Designing a minibinder for a bacterial phosphoesterase

The site on this bacterial phosphoesterase mixes aromatic and aliphatic side chains with acidic ones, spread across strands and loops. A binder has to cover the greasy surface while leaving the nearby polar groups with partners, whether its own or water. All structures and binding effects described here are computed predictions, and none has been measured.

Target sequence: MKRVGVISDTHGLLRESAAAALHGCDMILHAGDIGHQGIVDTLASIAPVVAVRGNMDRGEWADRLPVFETVTVAGADIYMLHDLLALDLDPAGYFAVVIHGHTHAPSGTTRDGVLYFNPGSAGPRRSSLPVSVGLLTIDDASVKGTWVMLDA

Starting binder, 70 residues: MKKLVFRNTGKYAEELAKVVIKVFEKHFGKKIDESLVLKAFKADTFEFKNKDYEVIKKDGRLTFYPNDER

Modelled complex:
Amino acid sequence: MKRVGVISDTHGLLRESAAAALHGCDMILHAGDIGHQGIVDTLASIAPVVAVRGNMDRGEWADRLPVFETVTVAGADIYMLHDLLALDLDPAGYFAVVIHGHTHAPSGTTRDGVLYFNPGSAGPRRSSLPVSVGLLTIDDASVKGTWVMLDA
Amino acid sequence: MKKLVFRNTGKYAEELAKVVIKVFEKHFGKKIDESLVLKAFKADTFEFKNKDYEVIKKDGRLTFYPNDER
């Protein structure tokens, strides 16, 4: 069994509560709109980090981030991008999970055997949206997603 | 019949080609030439076939078909 932390839309703020919720994960996935390199560096002190570039990520550090990324964890293939509307491939049959962000709304919807998972935003609170991170539990290619609400 | 399908293939050809290589290796058990894949993503239309796979691009749809013949 592997535990994967999923965080998105930090927008320059890494809350102590977010970092605490990700402690003990085998890997951290950041779905973009990070804000600055220092957030990636801090997350890397907790676990190995894979990150993608979001719409608001600018500068030379951000230019080095891929727009899409794939990882394999405990037999599950994961595809990650910031904005789900930019998904250019049919993941059914090849990926167990598509991780996305951008909307700041935590969600988990299964379609054609693929979990579409958004951890919500861990950054500054936006209106009525929660502040959260996601956790994926992966065992023998089986994936379950949950959320940790950071200020509820 | 297994196939890998892409739409809206005008951006990020280099990144998407790496996804094609990974899927071919893991799910089809086959190698595919990265330069051929890049040409397919960048072209308006594309056709290629060999003993191991077929690649067809038309109408903004790019499809990779592994050849199941054994």
């Amino acid at each position: 069994m592997k535990r994967v932390g999923v965080i998105s839309d930090t927008h320059g703020l890494l809350r102590e509560s977010a970092a605490a919720a990700l402690h003990g994960c085998d890997m951290i996935l950041h779905a973009g709109d990070i804000g600055h390199q220092g957030i990636v560096d801090t997350l890397a002190s907790i676990a190995p980090v894979v990150a993608v570039r979001g719409n608001m990520d600018r500068g030379e550090w951000a230019d080095r981030l891929p727009v899409f990324e794939t990882v394999t964890v405990a037999g599950a293939d994961i595809y990650m991008l910031h904005d789900l509307l930019a998904l250019d491939l049919d993941p059914a049959g090849y990926f167990a999970v598509v991780i996305h962000g951008h909307t700041h709304a935590p969600s988990g919807t299964t379609r054609d055997g693929v979990l579409y998972f958004n951890p919500g935003s861990a950054g500054p609170r936006r209106s009525s949206l929660p502040v959260s991170v996601g956790l994926l539990t992966i065992d023998d290619a089986s994936v379950k997603g949950t959320w940790v609400m950071l200020d509820a | 019949m297994k196939k890998l399908v892409f739409r809206n293939t005008g951006k990020y050809a280099e990144e998407l080609a790496k996804v094609v290589i990974k899927v071919f290796e893991k799910h089809f058990g086959k190698k595919i030439d990265e330069s051929l894949v890049l040409k397919a993503f960048k072209a308006d239309t594309f056709e290629f076939k060999n003993k191991d796979y077929e690649v067809i691009k038309k109408d903004g749809r790019l499809t990779f078909y592994p050849n199941d013949e054994r």

At the start, the binder's first strand and the loop after it make backbone hydrogen bonds with target Asp90 and Asp88. Its first helix lies across target Phe68, Phe95 and Tyr94 and reaches Asp77. Each candidate carries replacements in the binder and is compared with the working design, the best one so far.

1. Q: Is binding to the target worse or better with L4H+V19I? A: Far worse, by prediction, so the starting binder remains the working design. Binder Leu4, on the first strand, rests against target Tyr94, and binder Val19, on the helix, against target Phe95. The candidate has no reliable placement, so its contacts cannot be read. Polar histidine may suit leucine's greasy niche poorly, but this pair alone cannot separate the replacements.

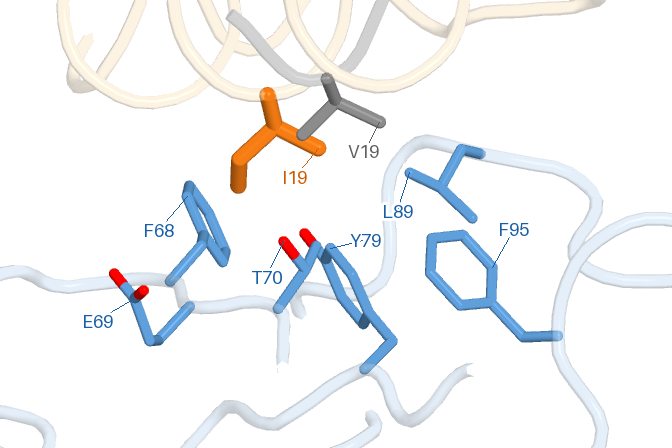
V19I near target Phe68, Tyr79, Leu89 and Phe95, with the old side chain in gray, the new one in orange and target residues in blue. These views use one predicted model apiece and draw its polar contacts as dashes; a bond that most other predictions lack is treated as absent in the text.

2. Q: How is binding affected by T9S+V19I? A: Positively, in the model, and this becomes the working design. Neither threonine nor serine at binder loop position 9 touches the target consistently. Binder Ile19, one carbon larger than valine, trades target Phe95 for Thr70, Tyr79 and Leu89, plausibly filling the space better. Its presence here suggests that His4 is the trouble in candidate 1, though Ser9 may share in this gain.

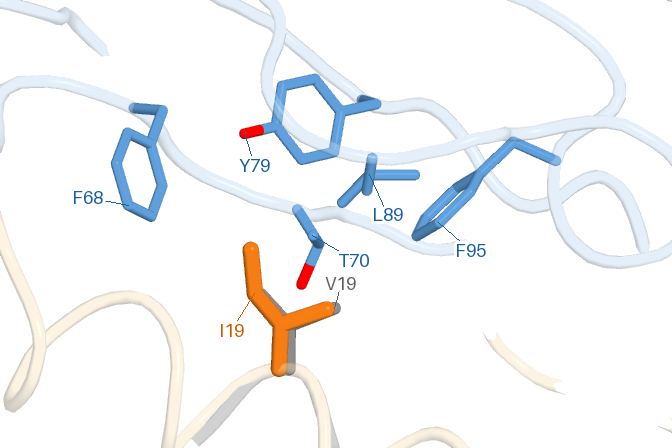
V19I among target Phe68, Thr70, Tyr79, Leu89 and Phe95.

3. Q: Does K2R+F6V weaken or strengthen binding? A: It is predicted to strengthen it, and both replacements are carried forward. Binder Lys2 only grazes target Tyr94, and Arg2 has no lasting partner. On the strand, binder Phe6 leans on target Leu89, whereas Val6 just brushes it and Asp88. Elsewhere, binder Ser9 gains a hydrogen bond to target Asp88 and binder Val23 reaches target Phe95, while binder Lys22 loses its bond to target Thr70. Removing the ring may let the neighbors settle closer.

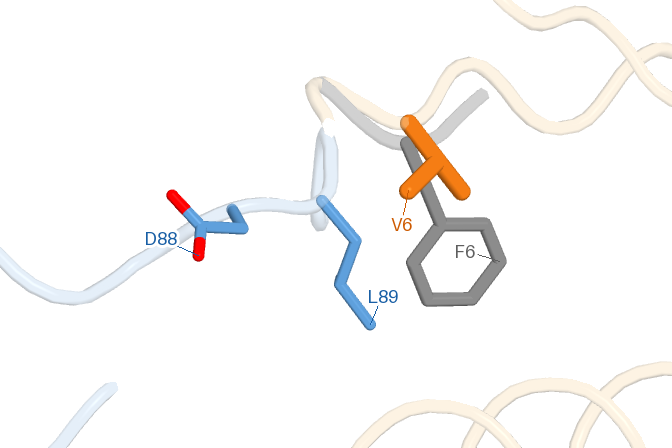
F6V beside target Asp88 and Leu89.

4. Q: If we swap in K3P+R7L, does the binder hold on any differently? A: Yes, its predicted hold is weaker, and the candidate is set aside. Binder Lys3 makes a backbone hydrogen bond to target Tyr94 that disappears with proline, which lacks an amide hydrogen and restricts the backbone. Binder Leu7 keeps arginine's backbone bond to target Asp88 but removes a positive charge near that acid. Binder Ser9 also lets go of Asp88. A new salt bridge from binder Arg2 to target Asp90 apparently does not compensate.

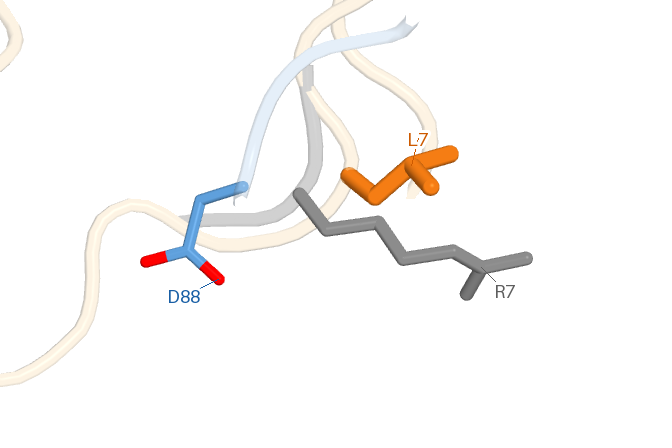
R7L next to target Asp88.

5. Q: Is binding worse or better with E15W+K26V? A: The prediction is far worse, and the working design stands. On the helix, binder Glu15 hydrogen-bonds to the backbone of target Val67 and lies against Phe68, while binder Lys26 bonds to target Thr72 and forms a salt bridge with Asp77. Val26 makes neither link. The binder docks differently, with Trp15 among target Tyr79, Leu89, Tyr94 and Phe95. An extensive new greasy contact seems a poor exchange for the polar links that help position the helix.

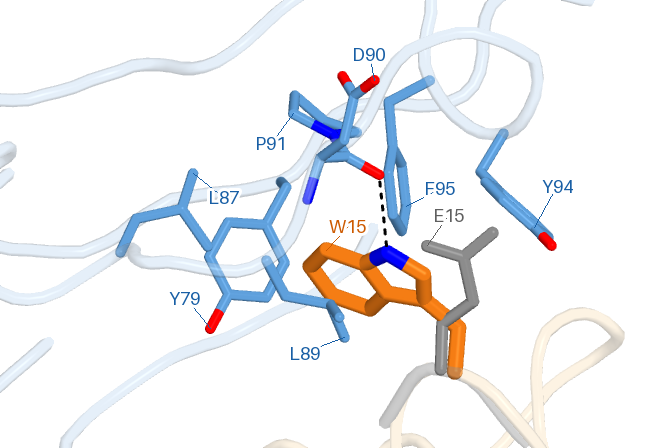
E15W near target Tyr79, Leu89, Tyr94 and Phe95, with the old binder laid onto the new pose.

6. Q: What does R7H+I19P do to binding? A: It greatly harms predicted binding, so neither replacement is kept. Binder His7 preserves the backbone bond to target Asp88. Binder Ile19 touches target Phe68, Tyr79 and Leu89, whereas Pro19 reaches only Thr70 and Tyr79, and binder Lys22 loses a salt bridge to target Glu69. Proline in mid-helix breaks the helical hydrogen bonding, making it the likelier cause.

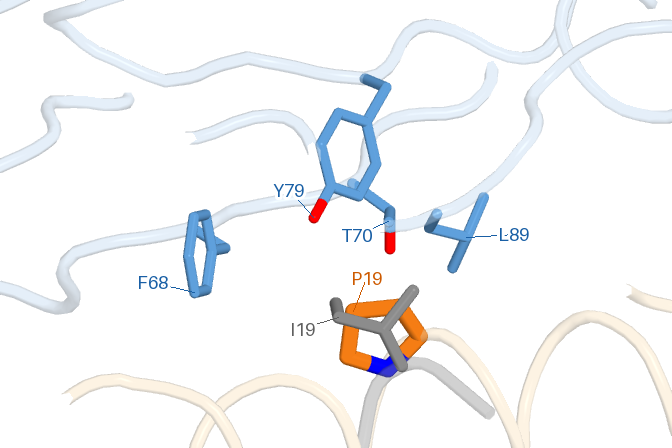
I19P facing target Phe68, Thr70, Tyr79 and Leu89.

7. Q: Does I19Q+H27Q weaken or strengthen binding? A: It weakens it sharply in the model, which finds no dependable docking, and the working design stays. Glutamine puts a polar amide where binder Ile19 meets target Phe68, Tyr79 and Leu89. It also replaces binder His27, whose ring lies against target Tyr94 while hydrogen-bonding to that residue's backbone and to Asp77. Either loss could be responsible.

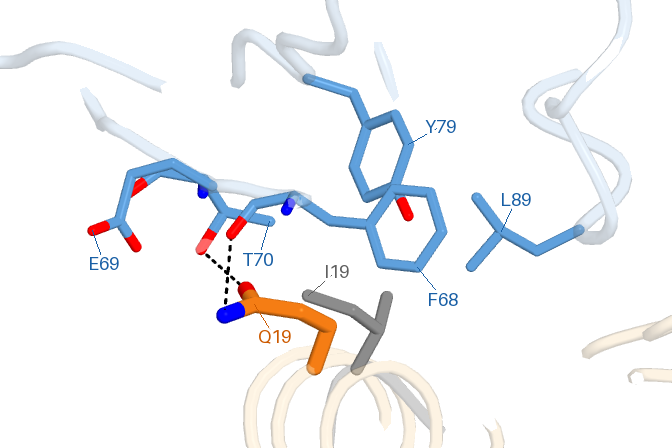
I19Q near target Phe68, Glu69, Thr70, Tyr79 and Leu89.

8. Q: With E25K+L62V, does the binder hold on any differently? A: Yes, it is expected to hold on better, and this becomes the working design. Neither binder position, 25 on the helix or 62 on the fourth strand, has a steady target contact before or after. Binder Leu4 and Leu16 now reach target Leu89, though binder Ser9 nestles less closely against target Asp88. Lysine might suit this acidic target, or valine might adjust the fold, but direct contacts do not explain the gain.

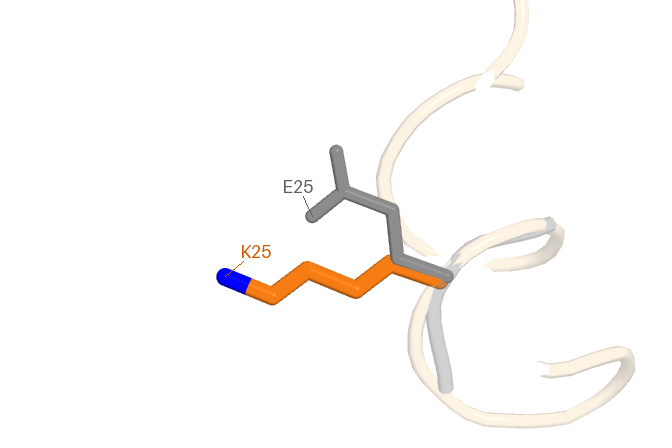
E25K, with no target residue close enough to be drawn.

9. Q: Is binding worse or better with R7Y+L16W? A: Much worse, as computed, and the candidate is dropped. Binder Tyr7 retains the backbone bond to target Asp88 and adds side-chain contact. On the helix, binder Trp16 spreads beyond leucine's partner, target Leu89, to Phe68, Tyr79 and Asp88. However, binder Val5 loses its backbone bond to target Asp90, and binder Ser9 its bonds to Asp88. The added bulk may pry the strand away.

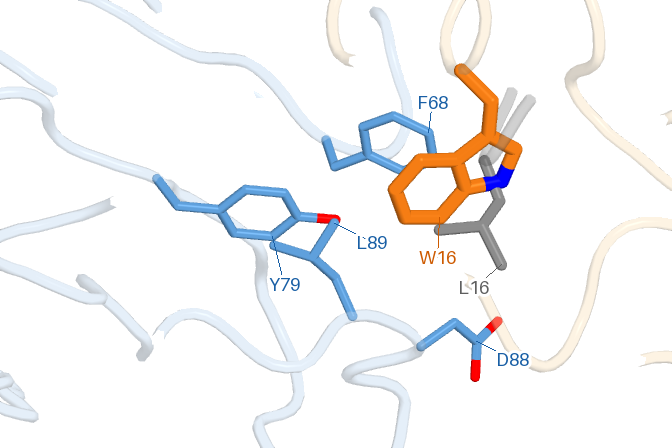
L16W among target Phe68, Tyr79, Asp88 and Leu89.

10. Q: How is binding affected by N8Y+V23I? A: It isn't, really; the prediction is about level, and the working design is retained. Binder loop position 8 only skims target Asp88 as either asparagine or tyrosine. On the helix, binder Ile23 meets target Tyr94 and Phe95 just as valine does. Small gains elsewhere, at target Asp88 and Asp77, accompany losses at Leu89, so the extra bulk seems tolerated but unrewarded.

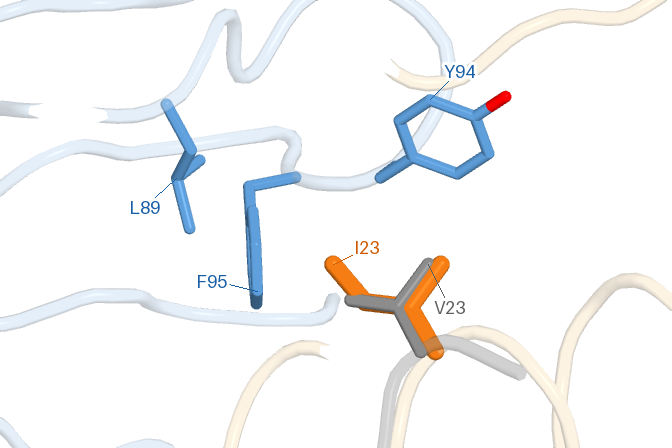
V23I beside target Leu89, Tyr94 and Phe95.

11. Q: Does L4V+F28Y weaken or strengthen binding? A: It weakens modelled binding, so both replacements are discarded. Binder Val4 still touches target Leu89 and Tyr94, and binder Tyr28, on the helix, adds a hydrogen bond to phenylalanine's contact with Tyr94. Yet binder Ser9 loses its bonds to target Asp88, and binder Lys22 exchanges its salt bridge with target Glu69 for a hydrogen bond to Thr70. Shorter valine or the added hydroxyl may shift how the binder sits.

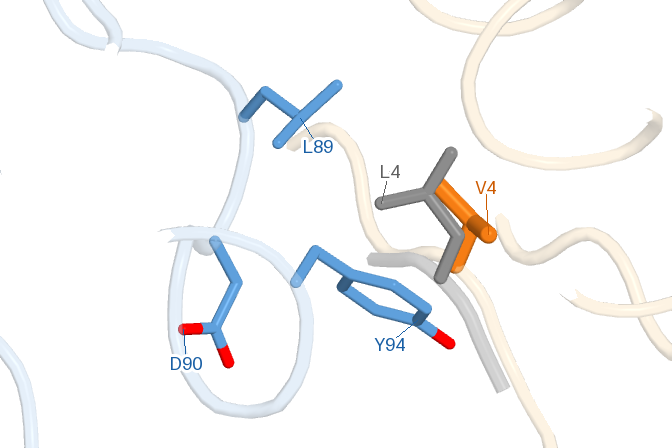
L4V near target Leu89, Asp90 and Tyr94.

12. Q: If we swap in N8R+T63I, does the binder hold on any differently? A: Not really; the predicted hold is much the same, and the working design stays. Binder Arg8 turns asparagine's glancing contact with target Asp88 into a salt bridge, but binder Ser9 gives up its bonds to that acid, and binder Leu4 leaves target Leu89. Binder position 63, on the fourth strand, remains outside the interface. Asp88 appears simply to change partners.

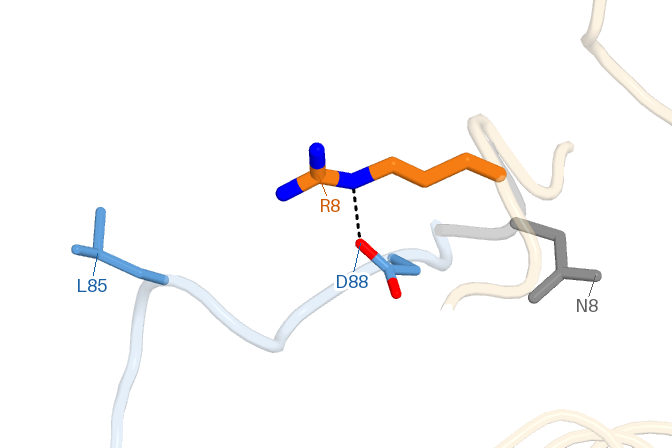
N8R alongside target Leu85 and Asp88.

13. Q: Is binding worse or better with R2H+L16A? A: Far worse, by prediction, and neither is adopted. Binder position 2 merely grazes target Tyr94 either way. Binder Ala16 is too short to reach target Leu89 as leucine does, and the links from binder Leu4 to Leu89 and binder Ser9 to target Asp88 also vanish. Together with candidate 9, this suggests that position 16 needs a medium-sized side chain, although neither candidate isolates it.

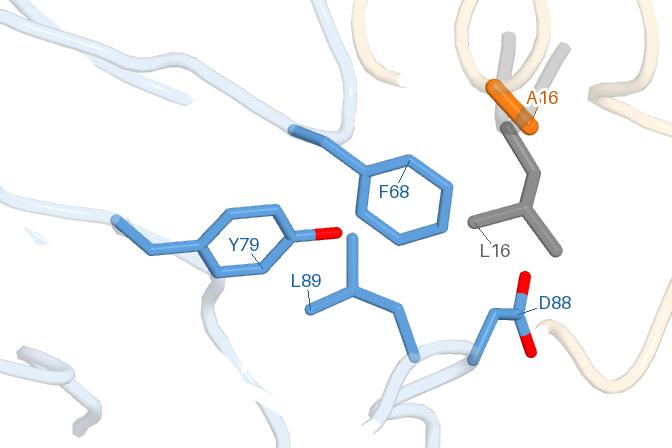
L16A facing target Phe68, Tyr79, Asp88 and Leu89.

14. Q: How is binding affected by Y12V+I19Y? A: Very negatively in the model, with no trustworthy placement, so the working design stands. Binder Tyr12, in the loop before the helix, covers target Val67 and Phe68, a span that valine would struggle to match. Tyrosine at binder position 19 may crowd target Phe68 and Tyr79, where isoleucine fits. Either could unseat the binder.

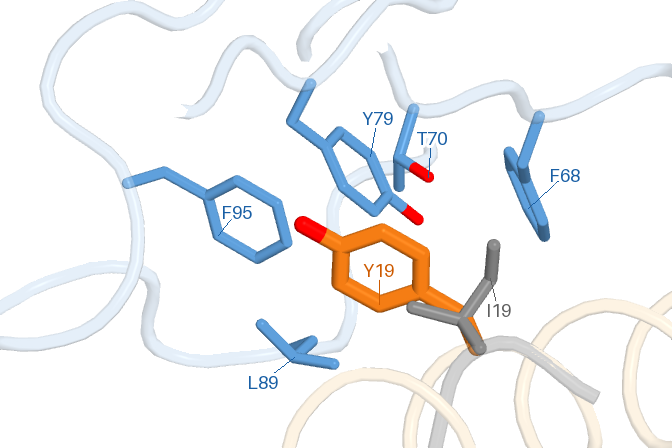
I19Y near target Phe68, Tyr79 and Leu89, with the variant laid onto the earlier design's pose.

15. Q: Does V23M+F28M weaken or strengthen binding? A: It is predicted to weaken it greatly, and the candidate is set aside. Binder Met23 keeps valine's contacts with target Tyr94 and Phe95, but binder Met28 only brushes Tyr94, where phenylalanine sits firmly. The backbone bond to Tyr94 passes from binder Lys3 to Arg2, and binder Leu4 loses target Leu89. Flexible methionines probably match this aromatic patch less well, greasy though they are.

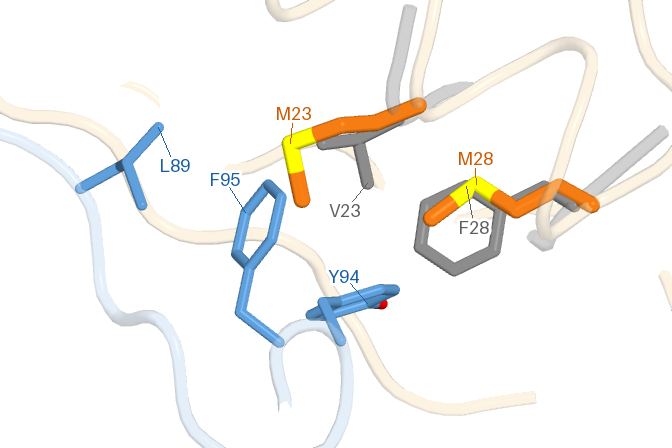
V23M+F28M beside target Leu89, Tyr94 and Phe95.

16. Q: With K3V+Y12V, does the binder hold on any differently? A: Yes, it loses much of its predicted hold and has no convincing docked position, so the working design remains. Valine could in principle keep binder Lys3's backbone bond to target Tyr94. Y12V again removes the binder ring covering target Val67 and Phe68, and its presence in candidate 14 as well makes it the stronger suspect.

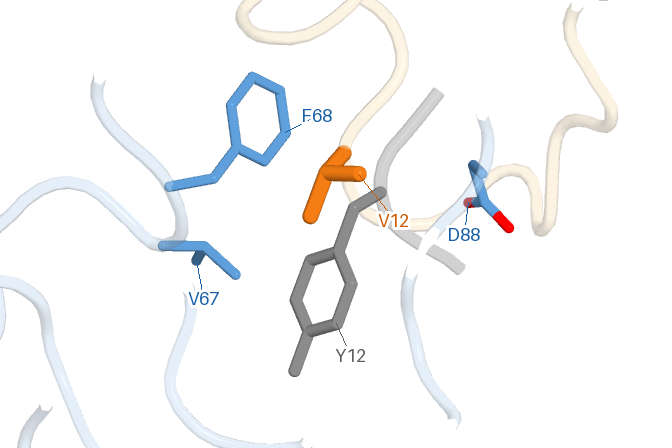
Y12V near target Val67, Phe68 and Asp88.

17. Q: Is binding worse or better with S9R+Y12F? A: Worse, as computed, and the candidate is not kept. Binder Phe12 preserves tyrosine's contacts with target Val67 and Phe68, and the binder stays docked. Binder Arg9 replaces serine's hydrogen bonds to target Asp88 with a salt bridge and a bond to the backbone of Leu85, while binder Leu4 and Leu16 lose target Leu89. The long arginine may displace the loop, though the missing tyrosine hydroxyl could also matter.

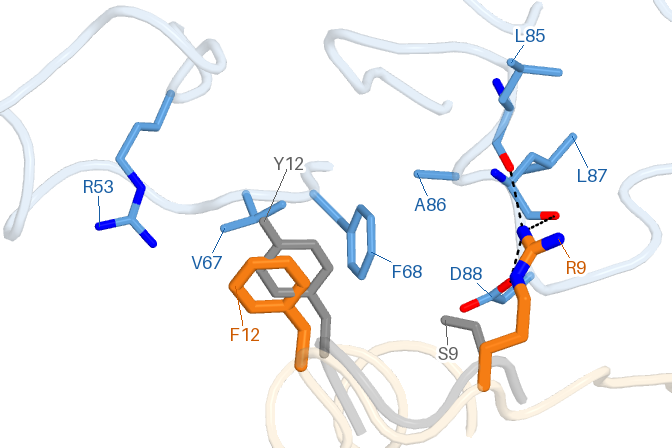
S9R+Y12F near target Val67, Phe68, Leu85 and Asp88.

The best design overall is candidate 8, which carries K2R+F6V+T9S+V19I+E25K+L62V. Its predicted binding is far better than that of the starting binder, and its modelled interface is a confident one.

Final binder: MRKLVVRNSGKYAEELAKIVIKVFKKHFGKKIDESLVLKAFKADTFEFKNKDYEVIKKDGRVTFYPNDER

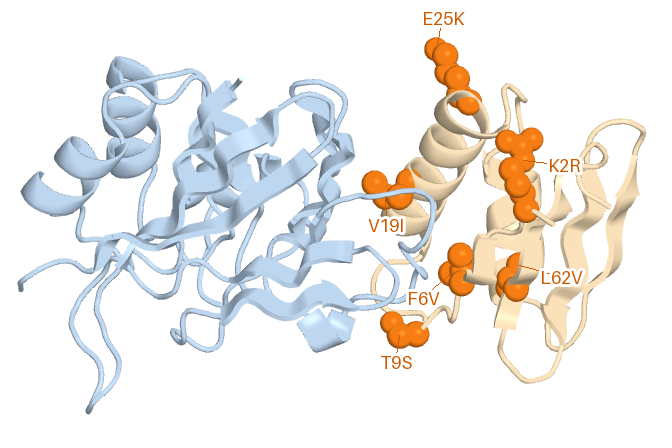
The whole final complex, with the target in pale blue, the binder in pale orange and side chains that differ from the start as orange spheres.

What does this target want from a binder? Because the replacements come in pairs, the lessons for single positions are inferences. The predictions favor a closely fitted greasy center: binder Leu4 against target Leu89 and Tyr94, Leu16 against Leu89, Ile19 against Phe68 and Tyr79, and valine or isoleucine at 23 against Tyr94 and Phe95. They favor aromatic rings on either side, with binder Tyr12 over target Val67 and Phe68, and binder Phe28 against target Tyr94.

Around that center, they favor backbone hydrogen bonds from binder positions 3, 5 and 7 to target Tyr94, Asp90 and Asp88, respectively, with a small Val6 and Ser9 close to Asp88. Along the helix, binder Glu15 bonds to the backbone of target Val67, binder Lys22 and Lys26 pair with target Glu69 and Asp77, and binder His27 links Asp77 and Tyr94.

The predictions argue against proline at binder positions 3 or 19, polar side chains at 4 or 19, very large or very small ones at 16, and losing the rings at 12 or 28. They also give little reason to add a salt bridge or a bulky contact that displaces the existing hydrogen bonds.